Substitutions in an antibody Fv against a bacterial LysR family transcriptional regulator

The target is a bacterial LysR family transcriptional regulator, with the sequence: GYKVLKNQQKLMYLESIELYSNITKAAAHLFISQPYLSKVIKQLENELEIKLIQSQGHQTFLTYAGQRYLFYLKEIDMIERQMAKELYLIR

The starting Fv, numbered sequentially along each chain, is: VH: QVQLVQSGAEMKKPGSSVKVSCKASGGTFSDYRIDWVRQAPGQGLEWMGGILPFLGRTKYAEKFQGRLTITADRATNTAYMELSSLRFEDTAIYYCARIDLLGKSRGVMYYWGQGTLVTVSS VL: DIVMTQSPLSLPVTPGEPASISCRSNQSFPESDAKSGINWYLQRPGQSPQVLIYFLSKRAPGVPDRFSGSGSGTDFTLKISRVEAEDVGVYYCMQDLRLPLTFGPGTKVDIK

The predicted pose of the binder on its target:
Amino acid sequence: GYKVLKNQQKLMYLESIELYSNITKAAAHLFISQPYLSKVIKQLENELEIKLIQSQGHQTFLTYAGQRYLFYLKEIDMIERQMAKELYLIR
Amino acid sequence: QVQLVQSGAEMKKPGSSVKVSCKASGGTFSDYRIDWVRQAPGQGLEWMGGILPFLGRTKYAEKFQGRLTITADRATNTAYMELSSLRFEDTAIYYCARIDLLGKSRGVMYYWGQGTLVTVSS
Amino acid sequence: DIVMTQSPLSLPVTPGEPASISCRSNQSFPESDAKSGINWYLQRPGQSPQVLIYFLSKRAPGVPDRFSGSGSGTDFTLKISRVEAEDVGVYYCMQDLRLPLTFGPGTKVDIK
């Protein structure tokens, strides 16, 4: 079975797909199988009711929605890191 | 600027184990992968495996499965490899390399440690 | 495992002349996979490897434009348009499409 994805996992999965434009290579670099990565992205798309990736031949791209979702995942990550840094400095 | 600094050379006997460290300075330990690549004397490069610390994932080349353990300590930005049941043919320079998943030079082994010579002899 | 081979294994050069190194795989790469999965590294004497080319043809930061990569299918090429003295070392092609990552045996480029 699959675990519910944390935002960090979503960020790394979508970023790797954007970076490599190749889901097989993205999966290899994430140390997972390509069928697993594809399945996890499909489940995320179903939960959000929107397509996040699209394929053209052997290339895989983020859709516009996927790019925006990735953008917000990065913003969330940045805010969480800034929060952790500030709390560390307060102590 | 990211810099990877590895622990010093090791002299080991057959059947023993070696643990090599790879400490990163600069950047965060999250959002990147650390791979280990070795080079036997006069030979080419051989990928051994790697670790994605934030995702908690490791992968080993089948050749090393069962003898190789790769770990990371996120508090100290240090990755480790431990190779057990050493043989004469494990004599090599062991490199760590970092693959950033974010940023301009992402997706490649751009940063390399200086290498650690491990010599296995009786 | 994807096996990478290289030709020639030793390449004596004269500074100012072009050089070309061939890399071949035992499995065909579809065009997009080749673009994503073929890389070139240089190891200068006494140094750690450094990436020169990734994504088949993209130069790493700081790599001069005299280095270029190309290829498709099973055949890939690194070209140096005008060899310089600092280009001596061993050149490795590498595939990172599928695990385990595999390197070619290396081509030693040396000054005549």
């Amino acid at each position: 079975g699959y675990k519910v994805l944390k935002n960090q996992q979503k960020l790394m999965y979508l970023e790797s797909i954007e970076l490599y434009s190749n889901i097989t290579k993205a999966a290899a670099h994430l140390f997972i199988s390509q069928p697993y990565l594809s399945k996890v992205i499909k489940q995320l798309e179903n939960e959000l009711e929107i397509k996040l990736i699209q394929s053209q031949g052997h290339q895989t791209f983020l859709t516009y929605a996927g790019q925006r979702y990735l953008f917000y995942l990065k913003e969330i990550d940045m805010i969480e890191r800034q929060m952790a840094k500030e709390l560390y400095l307060i102590r | 600027q990211v810099q990877l600094v590895q622990s010093g050379a090791e002299m080991k006997k057959p059947g023993s184990s070696v643990k090599v460290s790879c400490k990163a300075s600069g950047g965060t330990f999250s959002d990147y992968r650390i791979d280990w690549v070795r080079q036997a004397p006069g030979q080419g490069l051989e990928w051994m495996g790697g670790i994605l610390p934030f995702l908690g994932r490791t992968k080993y080349a089948e050749k090393f499965q069962g003898r190789l353990t790769i770990t990371a300590d996120r508090a100290t930005n240090t990755a480790y490899m431990e190779l057990s049941s050493l043989r004469f043919e494990d004599t090599a320079i062991y490199y760590c390399a970092r693959i950033d998943l974010l940023g301009k030079s992402r997706g490649v082994m751009y940063y390399w440690g200086q290498g650690t010579l491990v010599t296995v002899s009786s | 495992d994807i096996v990478m081979t290289q030709s020639p294994l030793s390449l004596p050069v004269t500074p100012g002349e072009p050089a070309s190194i061939s890399c071949r795989s035992n499995q065909s790469f579809p065009e997009s996979d080749a673009k994503s999965g073929i890389n070139w590294y240089l190891q200068r004497p006494g140094q750690s490897p450094q990436v020169l080319i990734y994504f088949l043809s993209k130069r790493a930061p700081g790599v001069p434009d005299r280095f270029s990569g190309s290829g498709s299918g099973t055949d890939f090429t690194l070209k140096i348009s005008r060899v310089e003295a600092e280009d001596v070392g061993v050149y490795y092609c590498m595939q990172d499409l599928r695990l385990p990552l595999t390197f070619g045996p290396g081509t030693k480029v040396d000054i005549k």

All structures and binding effects here are computed predictions, not measurements.

The first trial combines heavy-chain R33H + light-chain L97F. R33 hydrogen-bonds to target H29, through both side chain and backbone, and lies against target F31, while L97 rests on target T24 and K25. With the pair in place, the binder is predicted to underperform the starting design, which remains the template. The variant cannot be placed reliably on the target. Histidine may be too short to replace arginine's bonds, though the phenylalanine could also be responsible.

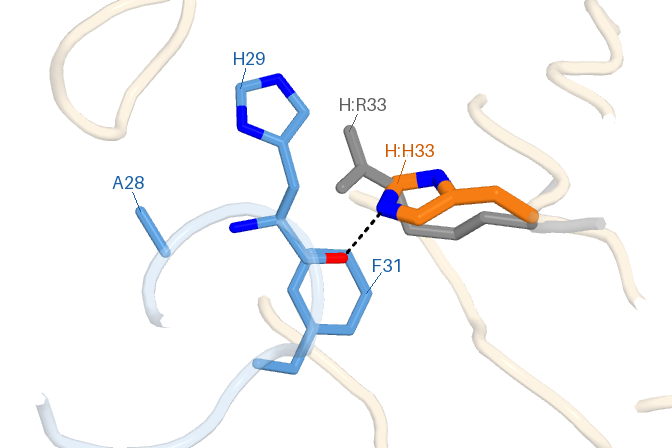
Heavy-chain R33H near target A28, H29 and F31, with the old side chain gray, the new one orange and target residues blue. Here and below, any dashes link polar atoms that lie close in one sampled model; the text goes by what most predictions agree on, which may be fewer bonds.

Next is heavy-chain L52G + light-chain S36R. L52 covers target L30 and F31, and S36 makes a backbone hydrogen bond to target K25. Judged against the template, the modelled hold is looser, and both are dropped. R36 reaches the target's L19 backbone and Y20, but G52 only grazes its old partners. Uncovering that hydrophobic patch probably costs more than the arginine returns.

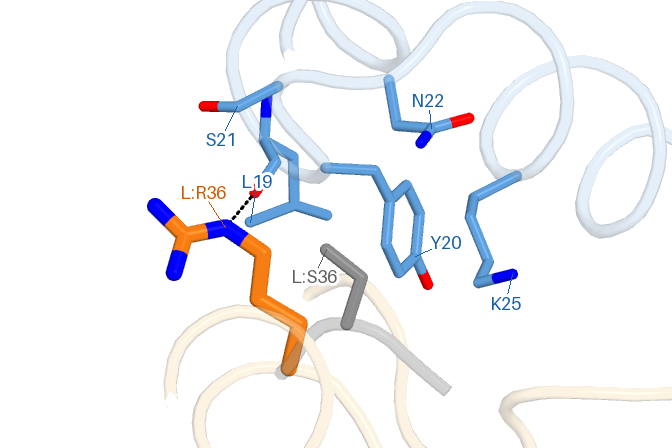
Light-chain S36R among target L19, Y20, S21, N22 and K25.

Heavy-chain R106P replaces a CDR-H3 arginine that forms a salt bridge with target E15 and touches L19, but also sits near the like charge of target K74. The computed call is better, and this becomes the template. Proline makes no persistent contact in this model, while heavy-chain L101 gains target Y20 and L102 gains target M12. Stiffening the loop and removing the repulsion plausibly outweigh the lost salt bridge.

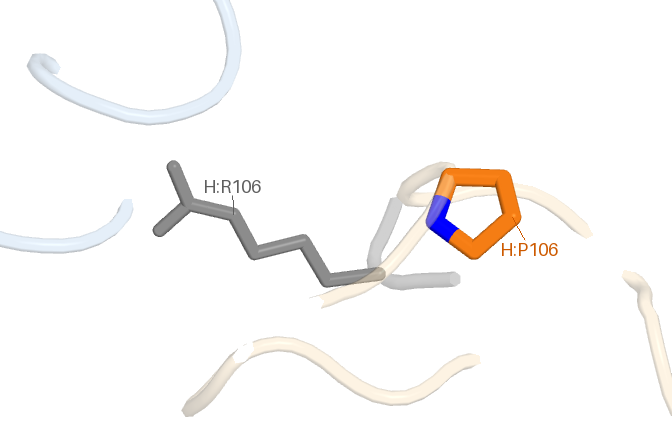
Heavy-chain R106P, with the old binder laid onto the new pose.

In heavy-chain Y32F + light-chain G37S, the tyrosine has no lasting target contact and the glycine just brushes target K25. The binder is predicted to outbind the template, so both carry forward. S37 now hydrogen-bonds to K25, although light-chain D96 loses a hydrogen bond to target H29. The serine offers the visible explanation, but F32, still without a target contact, could help indirectly.

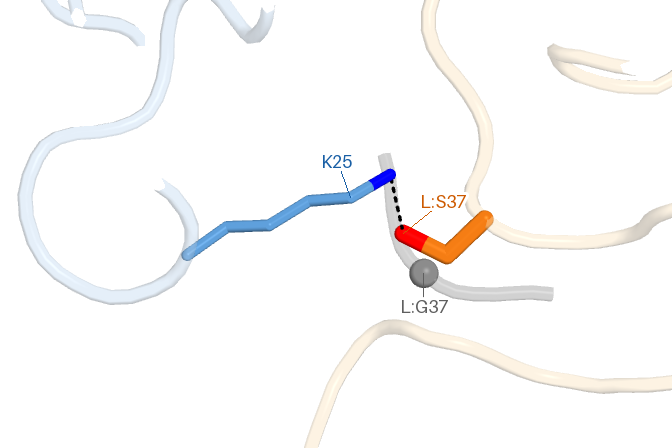
Light-chain G37S beside target K25.

Heavy-chain L55R + light-chain L97M changes one leucine resting on target Q9 and another that now skims target N22 and K25. The predicted hold is neither firmer nor looser, and the template stays. R55 keeps the Q9 contact and M97 settles against K25. Both long side chains can presumably supply a nonpolar surface much as leucine does.

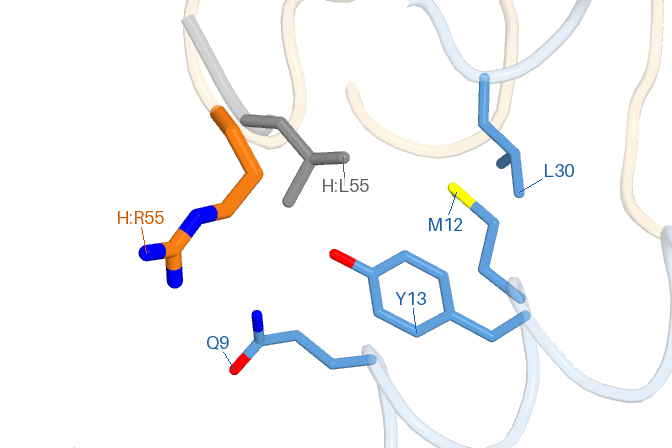
Heavy-chain L55R near target Q9, M12, Y13 and L30.

Heavy-chain F29L + F54L exchanges two phenylalanines, the first without a regular target contact and the second only glancing off target Q8 and M12. The prediction comes out better, and the pair joins the template. L54 sits properly against Q8 and M12, and neighboring L55 gains target Y13 and L30. Leucine may fit this helix face more closely than a rigid ring, though L29, which makes no target contact, may contribute too.

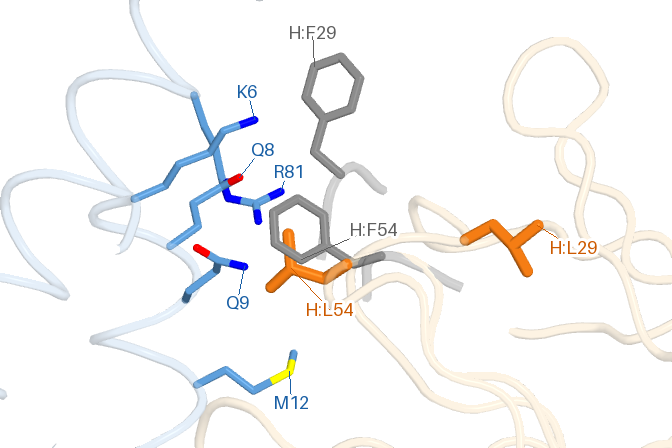
Heavy-chain F54L and F29L, with target K6, Q8, Q9, M12 and R81.

Heavy-chain G50E + L55R alters a glycine at the edge of target F31 and a leucine that now spans target Q9, M12, Y13 and L30. The variant appears to bind far more weakly in the prediction and is discarded. No dependable bound structure emerges. L55R was tolerated earlier, which points toward a glutamate crowded against F31, but L55 also has more to lose in this template.

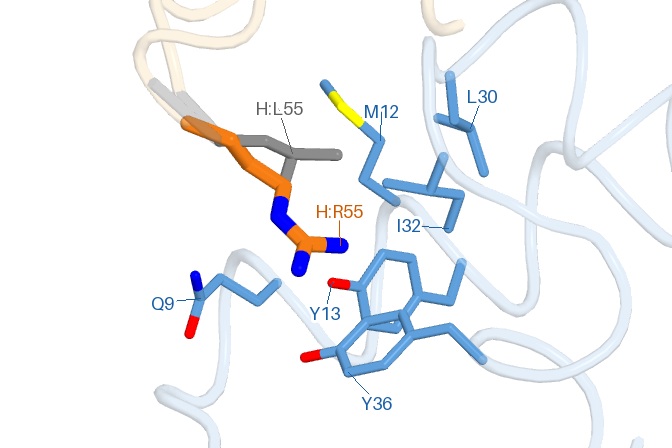
Heavy-chain L55R laid onto the earlier pose, near target Q9, M12, Y13, L30, I32 and Y36.

Light-chain L99P acts alone on a CDR-L3 leucine lying against target A28 and F31. Its computed hold is looser, so leucine stays. Proline hardly reaches A28 and loses F31, as does heavy-chain W47. The aromatic ring seems to need a longer hydrophobic neighbor, and proline may also reshape the loop.

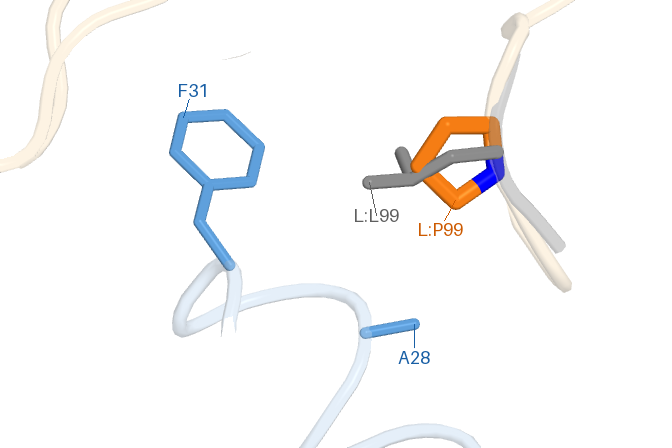
Light-chain L99P beside target A28 and F31.

The next trial is heavy-chain I34V + G107T + light-chain S36Y. I34 has no stable target contact, G107 hydrogen-bonds through its backbone to target Y20, and S36 grazes target K25. The predicted call is better, and all three enter the template. T107 loses that bond and merely brushes target L19, while V34 and Y36 make no consistent contact. Elsewhere, heavy-chain L52 gains target F31, L101 gains M12 and L102 gains Q8, though other contacts lapse. The benefit may lie in repositioned loops and cannot be assigned to one substitution.

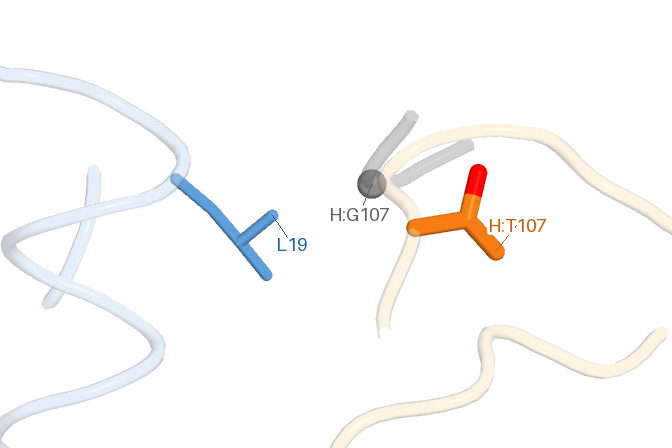
Heavy-chain G107T near target L19, with the old binder laid onto the new pose.

Heavy-chain G50D + light-chain L99V changes two neighbors of target F31, the glycine touching it lightly and the leucine more fully. With these in place, the binder is expected to fall far below the template, which is retained. The model finds no trustworthy placement. An acid beside the ring and a shortened leucine could each disturb its pocket.

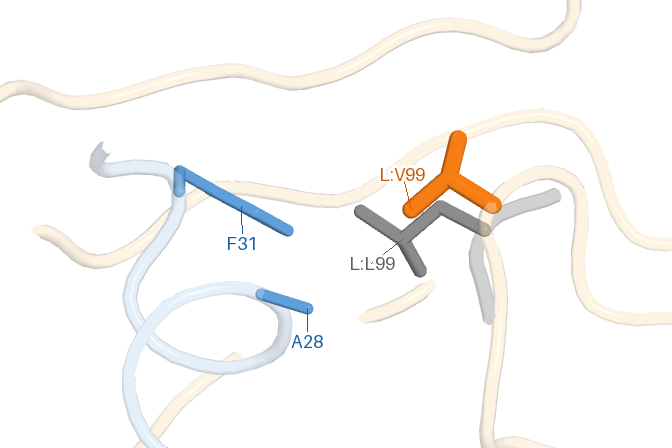
Light-chain L99V laid onto the earlier pose, beside target A28 and F31.

In heavy-chain R57L + L101N, the arginine lies along target F31 and I32, and the leucine meets target M12. The modelled grip is much looser, and neither is kept. The binder shifts, leaving L57 in faint contact with target L30, F31 and I32, and N101 just skimming target E15 and L19. Heavy-chain R33 also loses a hydrogen bond to target H29. Leucine probably lacks arginine's reach, and asparagine is a poor partner for methionine.

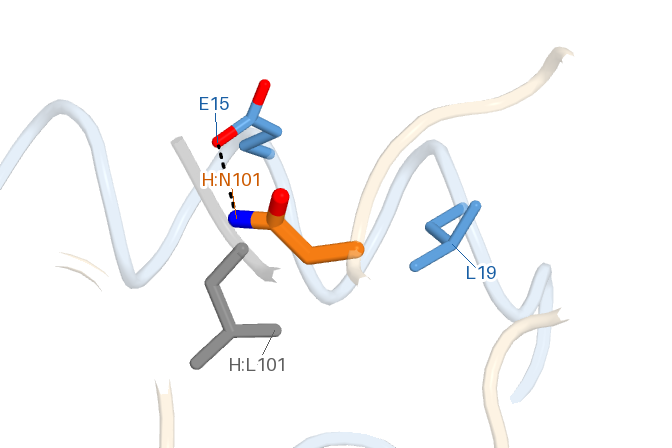
Heavy-chain L101N near target E15 and L19, with the old binder laid onto the new pose.

Heavy-chain G50L + light-chain A34T + D96T follows. G50 borders target F31, A34 touches target Q59, and D96 forms a salt bridge with target K25 while contacting H29, partly through a backbone hydrogen bond. The computed verdict is far worse, and the template stands. L50 does reach F31, but the binder moves, both threonines lose touch with the target, and heavy-chain R33 loses its bonds to H29. Removing the salt bridge is a likely cost. Every variant replacing G50 has also fared badly, suggesting little room there, although none tests it alone.

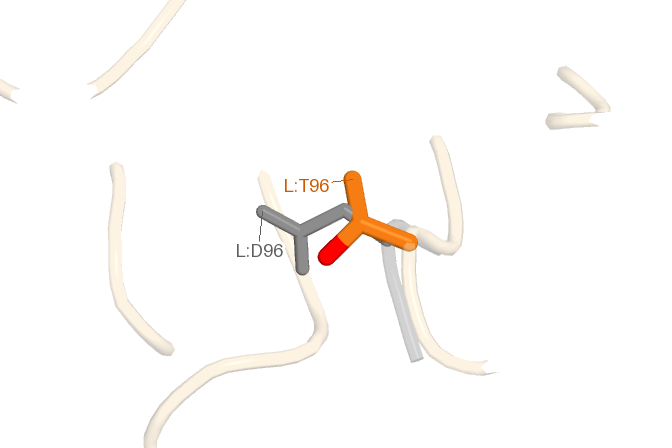
Light-chain D96T, with the old binder laid onto the new pose.

Heavy-chain D31E + T58I + L101H involves a salt bridge to target R81, a marginal contact with target F31 and a contact with target M12, respectively. The binder is predicted to underperform the template by a wide margin, and the set is rejected. All three contacts survive, but the binder shifts, costing heavy-chain R33 a bond to target H29 and L52 its contact with F31. The longer acid or the more polar histidine may force that movement.

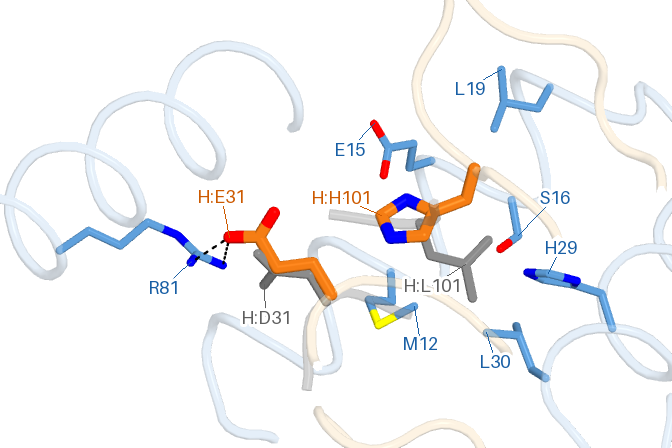
Heavy-chain L101H and D31E, with target M12, E15, S16, L19, H29, L30 and R81.

Heavy-chain L29F + F32Y restores the starting residues at two CDR-H1 positions that have no sustained target contact. The predicted hold is far looser, so L29 and F32 remain. The restored residues make no such contact either, yet heavy-chain L52 loses target F31, L102 loses Q8 and P106 loses E15. Direct contacts do not explain this, and at least one of the two positions probably supports the loops from within.

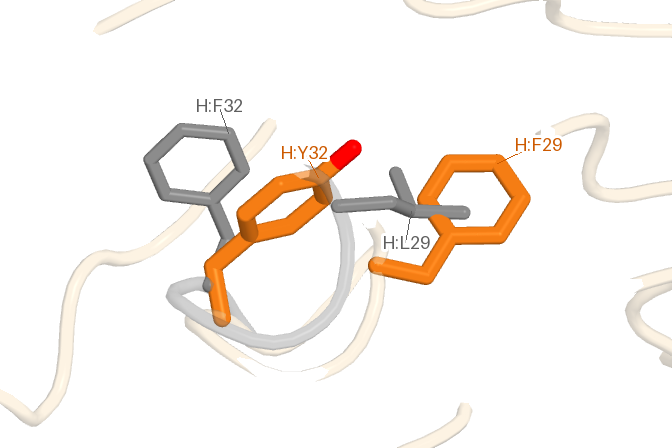
Heavy-chain L29F and F32Y, with no target residue close enough to draw.

Heavy-chain T28Y + D31W puts aromatics near target R81, which T28 brushes and D31 holds in a salt bridge. The modelled call is far worse, and the template is unchanged. Both rings only graze R81, and light-chain K35 loses its contacts with target E18, L19 and Y20. An aromatic can stack on arginine, but here neither seems to make up for the lost charge pair.

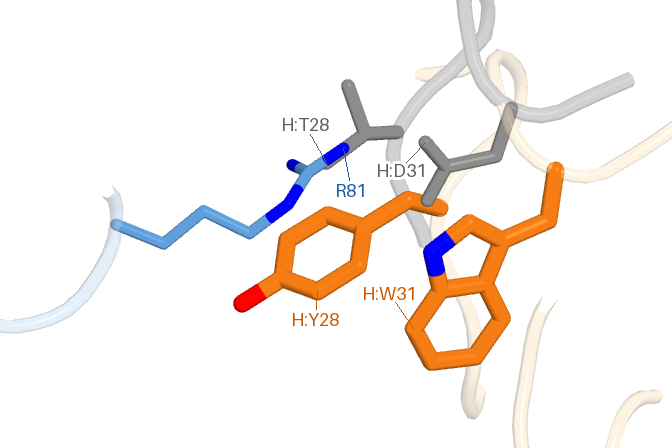
Heavy-chain D31W and T28Y beside target R81.

The best design carries heavy-chain F29L + Y32F + I34V + F54L + R106P + G107T and light-chain S36Y + G37S. It is predicted to bind far better than the start, with a confidently modelled interface.

Its sequence is: VH: QVQLVQSGAEMKKPGSSVKVSCKASGGTLSDFRVDWVRQAPGQGLEWMGGILPLLGRTKYAEKFQGRLTITADRATNTAYMELSSLRFEDTAIYYCARIDLLGKSPTVMYYWGQGTLVTVSS VL: DIVMTQSPLSLPVTPGEPASISCRSNQSFPESDAKYSINWYLQRPGQSPQVLIYFLSKRAPGVPDRFSGSGSGTDFTLKISRVEAEDVGVYYCMQDLRLPLTFGPGTKVDIK

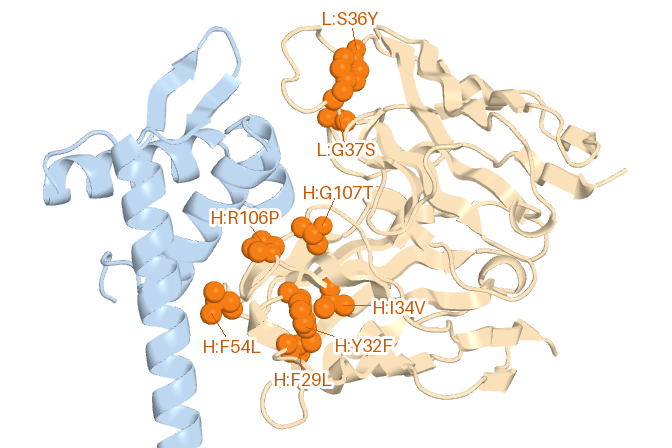
The final complex, with the target pale blue, the binder pale orange and side chains that differ from the start as orange spheres.

The predictions favor hydrophobic cover at two places on this target. Target F31 is surrounded by heavy-chain L52, light-chain L99 and the long side chains of heavy-chain R33, R57 and K59, with glycine retained at heavy-chain 50. The target helix face around Q8 and M12 takes leucines at heavy-chain 54, 55, 101 and 102, and heavy-chain P106 and V108 extend that cover to target L19.

The favored polar partners are heavy-chain D31 for target R81, heavy-chain R33 for target H29, light-chain D96 and S37 for target K25, and light-chain K35 for the target's E18 to S21 stretch. Heavy-chain L29 and F32 are worth keeping together despite their lack of contacts. The models argue against shortening the side chains around F31, adding bulk or charge at heavy-chain 50, placing polar residues at heavy-chain 101 and giving up the salt bridges to K25 and R81, though most of that evidence comes from combined substitutions.